The starting design is a 118-residue nanobody that sits against the β-strands of its target, a bacterial CYTH domain protein. No assay stands behind this account: the structures and all effects on binding are a model's predictions.

Target sequence: MSNPAPVIIPRWEYRVFGEGFGEAEARILSHGEAKARSSAETYIVSSASPNNTKIRDGLMDIKKLENVNADTLEQWNPVLKAGFPLTPEVLAQVAAAWGIVLPALSRDGYSFDEFRVEIAGVHPQLRAIAVGKERFGLTVDGCIVELANLTFDGTPIRTAAVEHEDPALVIATVRKLGLDAYPNTNYIKALKRFAGIPAA

Starting nanobody: EVQLVESGGGLVQPGGSLTLSCAASGSTFSAIFMAWYRQAPGKKRELVAGIFVGGSTYYMDSVKGRFTISRDNAKNSVYLQMNSLRAEDTAVYYCAAEFDSQDGDLYWGQGTLVTVSS

Here is the predicted structure of the unmutated complex.
């Protein structure tokens, strides 16, 4: 890869997806005022890769699951960030991250629309999923905590997450909020389940 | 809440130089990724340069060799050294930062104006 992986400052994450989280949602929201932050994003899922690819604000962002600990907490590492138009050199890195072979590239640079139609939209191992997000971010016991309303191609789903550098604090906060009643997972597993794509 | 404050914009002659600075506050964590975007009047906002917490960088083609991005992880600060400035570099420059490990939201500054004019 032409871009070496950055040295990360590790944070551990617990993340849940579902239709709702009952009392855990009320507990999250009781910890203060949260300003909603909205976005419209595109995720690219590859049947050959567990890597997390999303596109927002002209930025393609690919993250790799780097570590999982004994409590199943996850650390994610950025492996590529690139702006559109995407060059053939960047697309070679992207294809490697997706575990796929791209079709012959005919352009010196691909706009987002050209990329979506000519690459993501035609490759049999790729699926583009539109993700709408309305996020409510708070701090609970020093942890970053998120509750969010999402849509996957217009289908509603909710997520909640807890992050901190100290994994013991993450677990303590997850238990305090009652999020431990729900299985720890990640965006890529949730998107693949939504799209009917087997795990890589 | 994370807040980003840019500084260093101004009026400069073609061929001149400027250094933009941006500091993030409201987080005890280093940003995973920090970046400069720009938006010229009537144009879409575009990613100019980015830098990961580990030091690897990204540049848009038109600024390679002229612009250098750097960061100070302890200060949660990012800098853009802009050399050999051209009229087409005129824009409002926005600092952006990502702190989340999986579902990163970009936090944005208010912007600083750079005008390249004789």
């Amino acid at each position: 890869m032409s871009n070496p992986a950055p040295v990360i400052i590790p944070r551990w994450e617990y993340r849940v997806f579902g239709e709702g989280f009952g009392e855990a949602e009320a507990r999250i929201l009781s910890h203060g005022e949260a300003k909603a932050r909205s976005s419209a994003e595109t995720y690219i899922v590859s049947s050959a890769s567990p890597n997390n690819t999303k596109i927002r604000d002209g930025l393609m962002d690919i993250k790799k699951l780097e570590n999982v600990n004994a409590d199943t907490l996850e650390q994610w590492n950025p492996v590529l960030k690139a702006g559109f138009p995407l060059t053939p050199e960047v697309l070679a890195q992207v294809a490697a991250a997706w575990g796929i072979v791209l079709p012959a590239l005919s352009r010196d640079g691909y706009s987002f629309d050209e990329f979506r139609v000519e690459i993501a939209g035609v490759h049999p191992q790729l699926r583009a999923i539109a993700v709408g997000k309305e996020r409510f971010g708070l701090t609970v016991d020093g942890c970053i905590v998120e509750l969010a309303n999402l849509t996957f191609d217009g289908t509603p789903i909710r997520t909640a997450a807890v992050e901190h550098e100290d994994p013991a604090l993450v677990i303590a906060t997850v238990r305090k909020l009652g999020l431990d009643a729900y299985p720890n997972t990640n965006y890529i597993k949730a998107l693949k389940r939504f799209a009917g794509i087997p795990a890589a | 809440e994370v807040q980003l404050v840019e500084s260093g914009g101004g009026l400069v002659q073609p061929g001149g130089s400027l250094t933009l600075s941006c500091a993030a506050s409201g987080s005890t964590f280093s940003a995973i990724f920090m970046a400069w975007y720009r938006q010229a009047p009537g144009k879409k906002r575009e990613l100019v340069a980015g830098i990961f917490v580990g030091g690897s960088t990204y540049y848009m083609d038109s600024v390679k060799g002229r612009f250098t991005i750097s960061r100070d992880n302890a200060k949660n600060s990012v800098y853009l050294q802009m050399n050999s400035l051209r009229a087409e570099d005129t824009a409002v420059y926005y600092c952006a930062a990502e702190f989340d490990s999986q579902d990163g939201d970009l936090y944005w500054g208010q912007g600083t104006l750079v005008t390249v004019s004789s």

Numbering is sequential along each chain and follows no antibody scheme. CDR1 and CDR2 make mostly nonpolar contacts, many along the target strand from Pro78 to Gly83. The acidic CDR3 lies across a polar surface where the target's Lys54, Arg56, Lys63, Lys133 and Arg135 mingle with glutamates.

## Trial 1: p.Phe33Trp

Phe33, in the binder's CDR1, rests against target Leu59 and Lys81. With tryptophan here, predicted binding is greatly improved, and the variant becomes the running best. Trp33 keeps the same partners, and its larger ring probably covers the leucine and the lysine's hydrocarbon stem more fully. Among other adjustments, binder Leu47 reaches Leu59 and the backbone of binder Ser30 hydrogen-bonds to target Arg11.

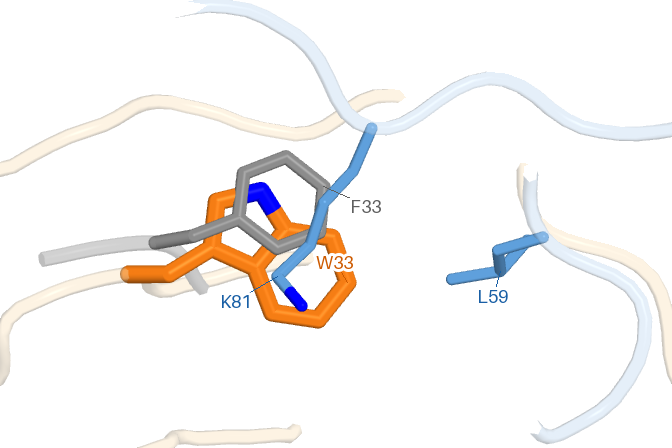
The site of p.Phe33Trp, with the old side chain gray, the new one orange, and target Leu59 and Lys81 blue. Each close-up shows one of several predicted models, with close polar atoms joined by dashes; the text follows the consensus of the predictions, so the two can differ.

## Trial 2: p.Phe99Ile

In CDR3, Phe99 meets target Arg11 through a backbone hydrogen bond. Isoleucine is predicted to be harmless but no better, so the running best stands. The bond survives, as might be expected of an interaction that does not use the side chain.

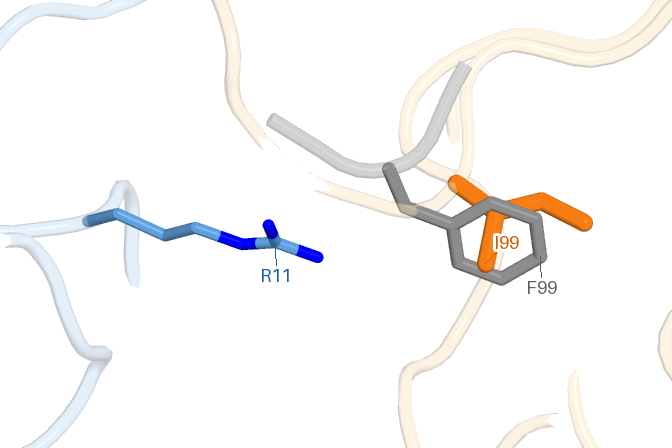
The p.Phe99Ile replacement beside target Arg11.

## Trial 3: p.Asp103Gly

Binder Asp103 forms a salt bridge with target Lys133 and hydrogen bonds with Arg135 and Tyr187, while lying near the like charges of Glu41 and Glu146. The glycine variant is less likely to bind, by the model, and is dropped. Gly103 makes only a backbone hydrogen bond to target Arg56. Lost packing or a more flexible loop could be responsible, so the result need not imply a requirement for charge.

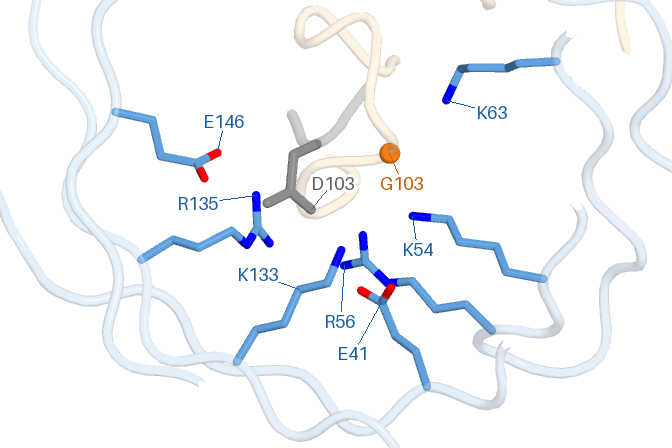
The p.Asp103Gly replacement among target Glu41, Arg56, Lys133, Arg135 and Glu146.

## Trial 4: p.Glu98Arg

This replacement reverses the charge of Glu98, a CDR3 residue paired with target Lys81. Predicted affinity is far lower, and glutamate stays. The model can no longer place the nanobody with confidence. Plausibly, a long cation beside the lysine turns attraction into repulsion.

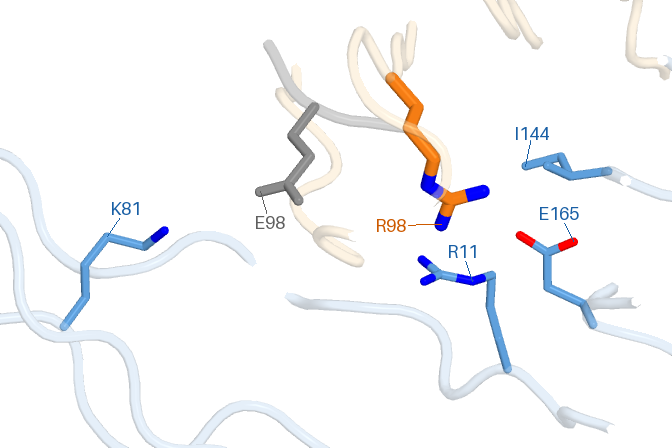
The p.Glu98Arg replacement, with target Arg11, Lys81, Ile144 and Glu165.

## Trial 5: p.Gln102Phe

Gln102 of CDR3 touches target Glu13, and its backbone hydrogen-bonds to Lys54 and Lys63. Phenylalanine is predicted to be very harmful and is not kept. The ring finds many target neighbors, including Arg15, Ile144, Glu146 and Glu163, but the nanobody shifts and its Trp33 leaves target Leu59. A bulky nonpolar group in this charged region seems to fit only by disturbing the rest of the interface.

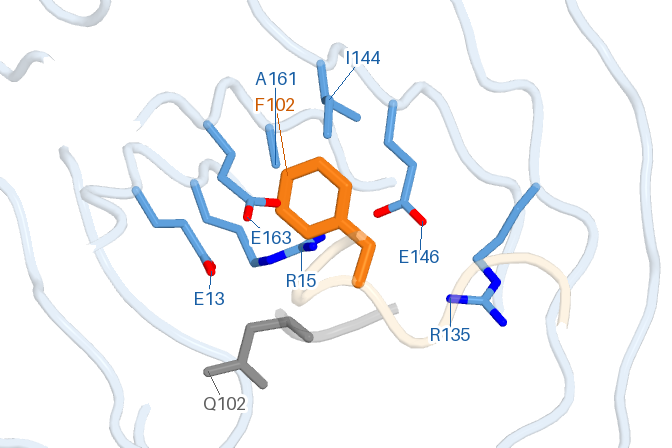
The p.Gln102Phe replacement amid target Glu13, Arg15, Ile144, Glu146 and Glu163.

## Trial 6: p.Phe29Leu

The CDR1 residue Phe29 lies against target Arg11, Ile144 and His164. Leucine leaves predicted binding essentially unchanged, and the running best retains phenylalanine. Leu29 touches the same residues and also Glu165, suggesting that a hydrophobic side chain can serve here without being aromatic.

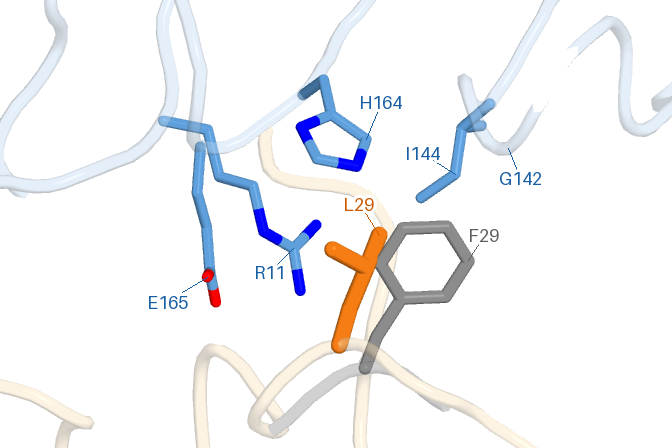
The p.Phe29Leu replacement near target Arg11, Ile144, His164 and Glu165.

## Trial 7: p.Phe52Leu

Phe52, in CDR2, covers the target strand from Pro78 to Lys81. The leucine variant is superior by the score and becomes the running best. Leu52 spans the same stretch, while binder Ile32 gains contact with target Pro78 and binder Tyr58 trades its hydrogen bond to target Gly83 for packing. The smaller side chain may let its neighbors settle more snugly on the strand.

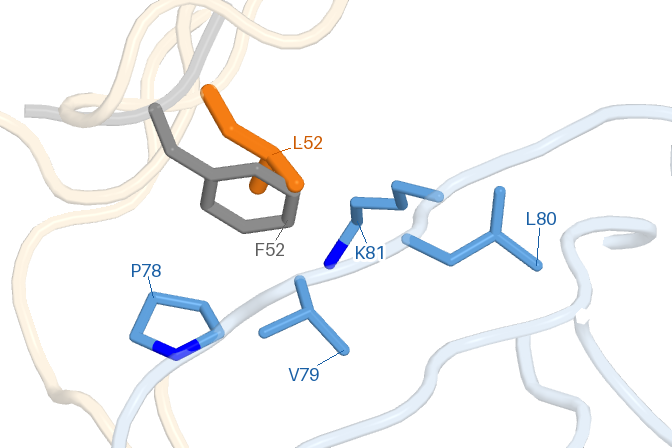
The p.Phe52Leu replacement along target Pro78, Val79, Leu80 and Lys81.

## Trial 8: p.Asp105Glu

Asp105 of CDR3 leans on target Arg37 and forms salt bridges with Arg56 and Arg135. Lengthening it to glutamate is predicted to be neutral, so aspartate remains. Glu105 pairs with Arg37 instead; this arginine cluster apparently offers an acid alternative partners.

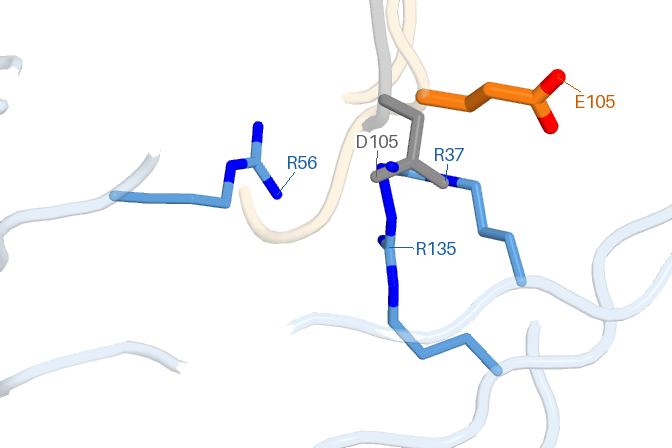
The p.Asp105Glu replacement among target Arg37, Arg56 and Arg135.

## Trial 9: p.Gly104Asn

Binder Gly104 contributes a backbone hydrogen bond to target Arg56. With asparagine, the design is about as likely to bind, by the model, and the running best holds. Asn104 hydrogen-bonds to target Lys54 and Asp61, but these bonds may only repay the cost of taking polar groups out of water.

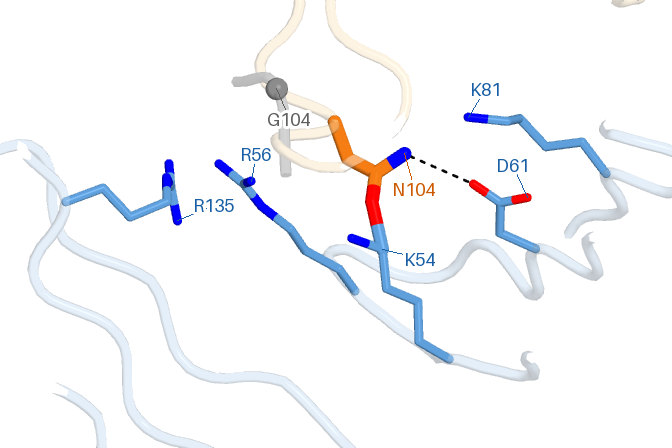
The p.Gly104Asn replacement beside target Lys54, Arg56 and Asp61.

## Trial 10: p.Leu52Thr

Threonine replaces the CDR2 leucine that lies along target Pro78 to Lys81. Predicted binding is reduced, and leucine is retained. Thr52 has no lasting contact with the target, probably because it is too short and polar to cover the surface that leucine and phenylalanine both reach.

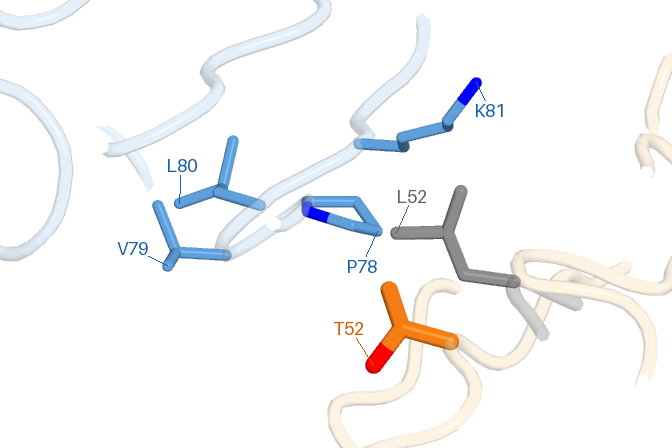
The p.Leu52Thr replacement, with the target strand from Pro78 to Lys81.

## Trial 11: p.Gln102Ser

In the running best, Gln102 hydrogen-bonds to target Asn52 and, through its backbone, to Lys54. Predicted affinity is much the same with serine, which is not adopted. Ser102 bonds to target Glu13 and Glu163, and its backbone to Lys54, Lys63 and Glu163. Unlike phenylalanine, a small polar residue seems to fit readily into this network.

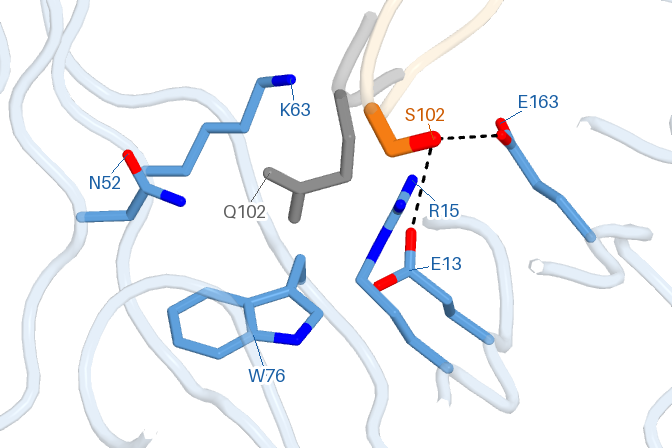
The p.Gln102Ser replacement near target Glu13, Asn52, Lys63 and Glu163.

## Trial 12: p.Tyr107Asn

At the end of CDR3, Tyr107 hydrogen-bonds to target Arg37. The asparagine variant is about equal by the score, leaving the running best in place. Asn107 makes no persistent contact, so the tyrosine's bond appears to contribute little.

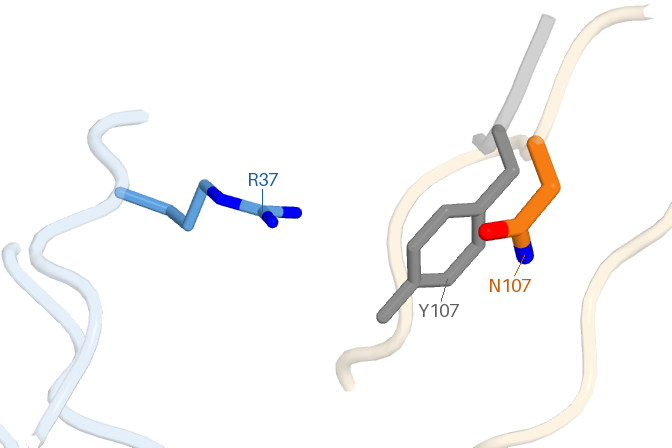
The p.Tyr107Asn replacement, with target Arg37.

## Trial 13: p.Ser101Tyr

Ser101 of CDR3 hydrogen-bonds to target Glu163 through its hydroxyl, and to Lys63 and Glu163 through its backbone. Tyrosine is predicted to be neither helpful nor harmful and is set aside. It keeps the backbone bonds, lies against target Arg11, Trp76, Pro78 and Glu163, and bonds to the backbone of Ile9. However, binder Ile32 and Val53 lose contacts, which may offset what the large ring gains.

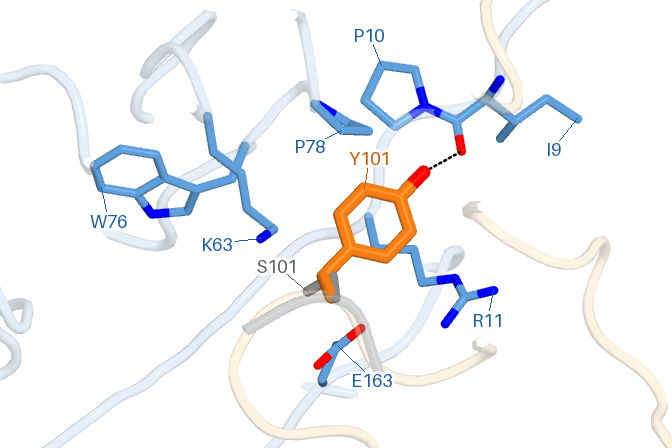
The p.Ser101Tyr replacement among target Ile9, Arg11, Trp76, Pro78 and Glu163.

## Trial 14: p.Ser101Ile

The same serine, bonded to target Lys63 and Glu163, now becomes isoleucine. Predicted affinity is higher, and this variant takes over as the running best. Ile101 preserves the backbone bonds and nestles against target Arg11, Lys63, Pro78 and Glu163. Its compact, branched side chain likely fills the space between the proline and the stems of the charged residues without displacing binder neighbors as tyrosine does.

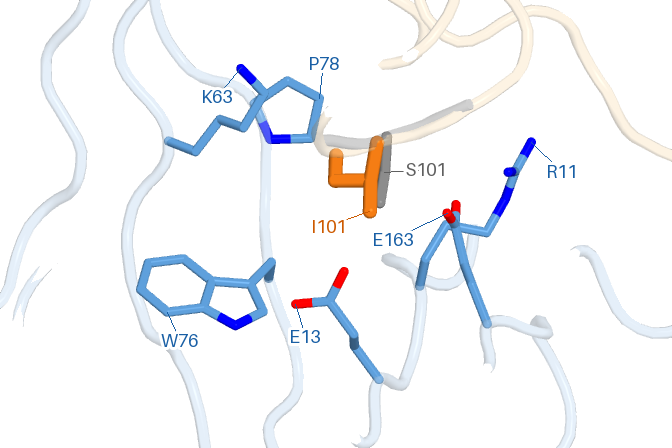
The p.Ser101Ile replacement amid target Arg11, Lys63, Pro78 and Glu163.

## Trial 15: p.Val53Leu

Val53 in CDR2 only grazes target Pro78. Predicted binding is effectively unchanged by leucine, so valine stays. Leu53 reaches target Ile9, a contact perhaps too peripheral to matter.

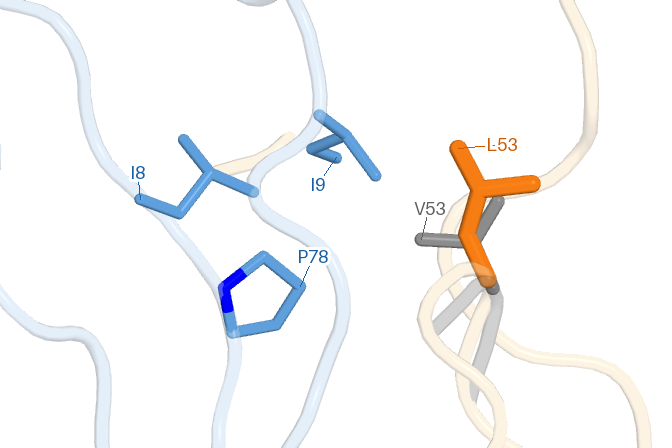
The p.Val53Leu replacement near target Ile8, Ile9 and Pro78.

## Trial 16: p.Asp103Ser

Binder Asp103 now forms salt bridges with target Arg15 and Lys133 and hydrogen bonds with Arg135 and Tyr187, still close to Glu41 and Glu146. Serine is predicted to be harmless, though it does not displace the running best. Ser103 touches Arg135, and its backbone bonds to target Lys54 and Arg56. Relief from the nearby acids may balance the lost salt bridges, while serine retains some packing and backbone restraint that glycine lacks.

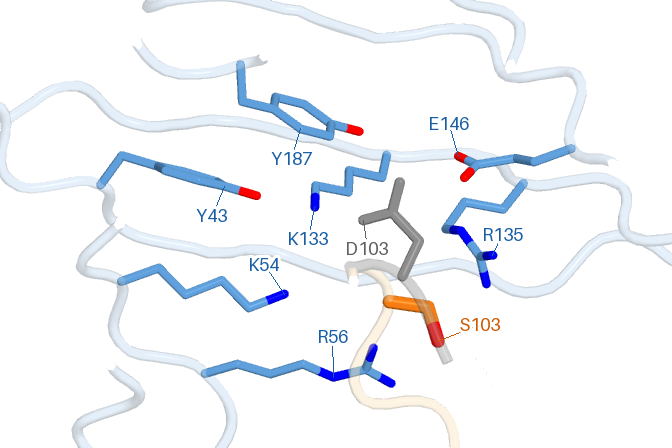
The p.Asp103Ser replacement among target Lys54, Arg56, Lys133 and Arg135.

## The resulting design

The best design overall combines p.Phe33Trp, p.Phe52Leu and p.Ser101Ile. By the model, it is far more likely to bind than the start, and its interface is predicted with confidence.

Final nanobody: EVQLVESGGGLVQPGGSLTLSCAASGSTFSAIWMAWYRQAPGKKRELVAGILVGGSTYYMDSVKGRFTISRDNAKNSVYLQMNSLRAEDTAVYYCAAEFDIQDGDLYWGQGTLVTVSS

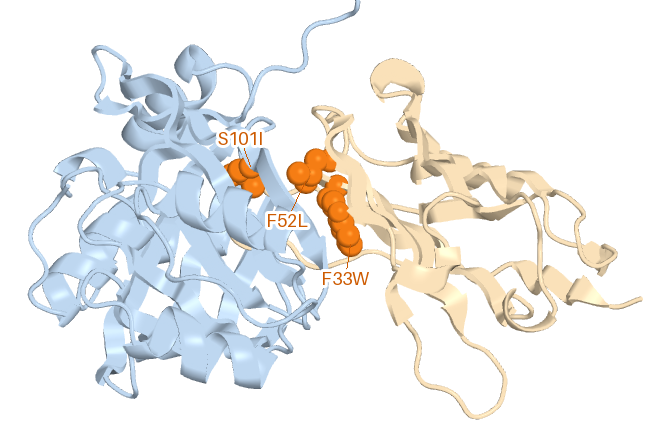
The final complex, with the target pale blue, the binder pale orange, and side chains that differ from the start as orange spheres.

Against this target, the predictions favor well-fitted hydrophobic side chains on the binder: tryptophan at 33 over target Leu59 and Lys81, leucine at 52 along the Pro78 to Lys81 strand, and isoleucine at 101 beside Arg11 and Pro78. In CDR3 they also favor glutamate at 98 facing target Lys81, a polar residue at 102, and aspartate or serine at 103. Either acid serves at binder position 105, and positions 29, 53, 99, 104 and 107 tolerate the replacements tried without benefit, even where contacts are added. The predictions argue against arginine at 98, a bulky nonpolar ring at 102, a short polar side chain at 52 and glycine at 103.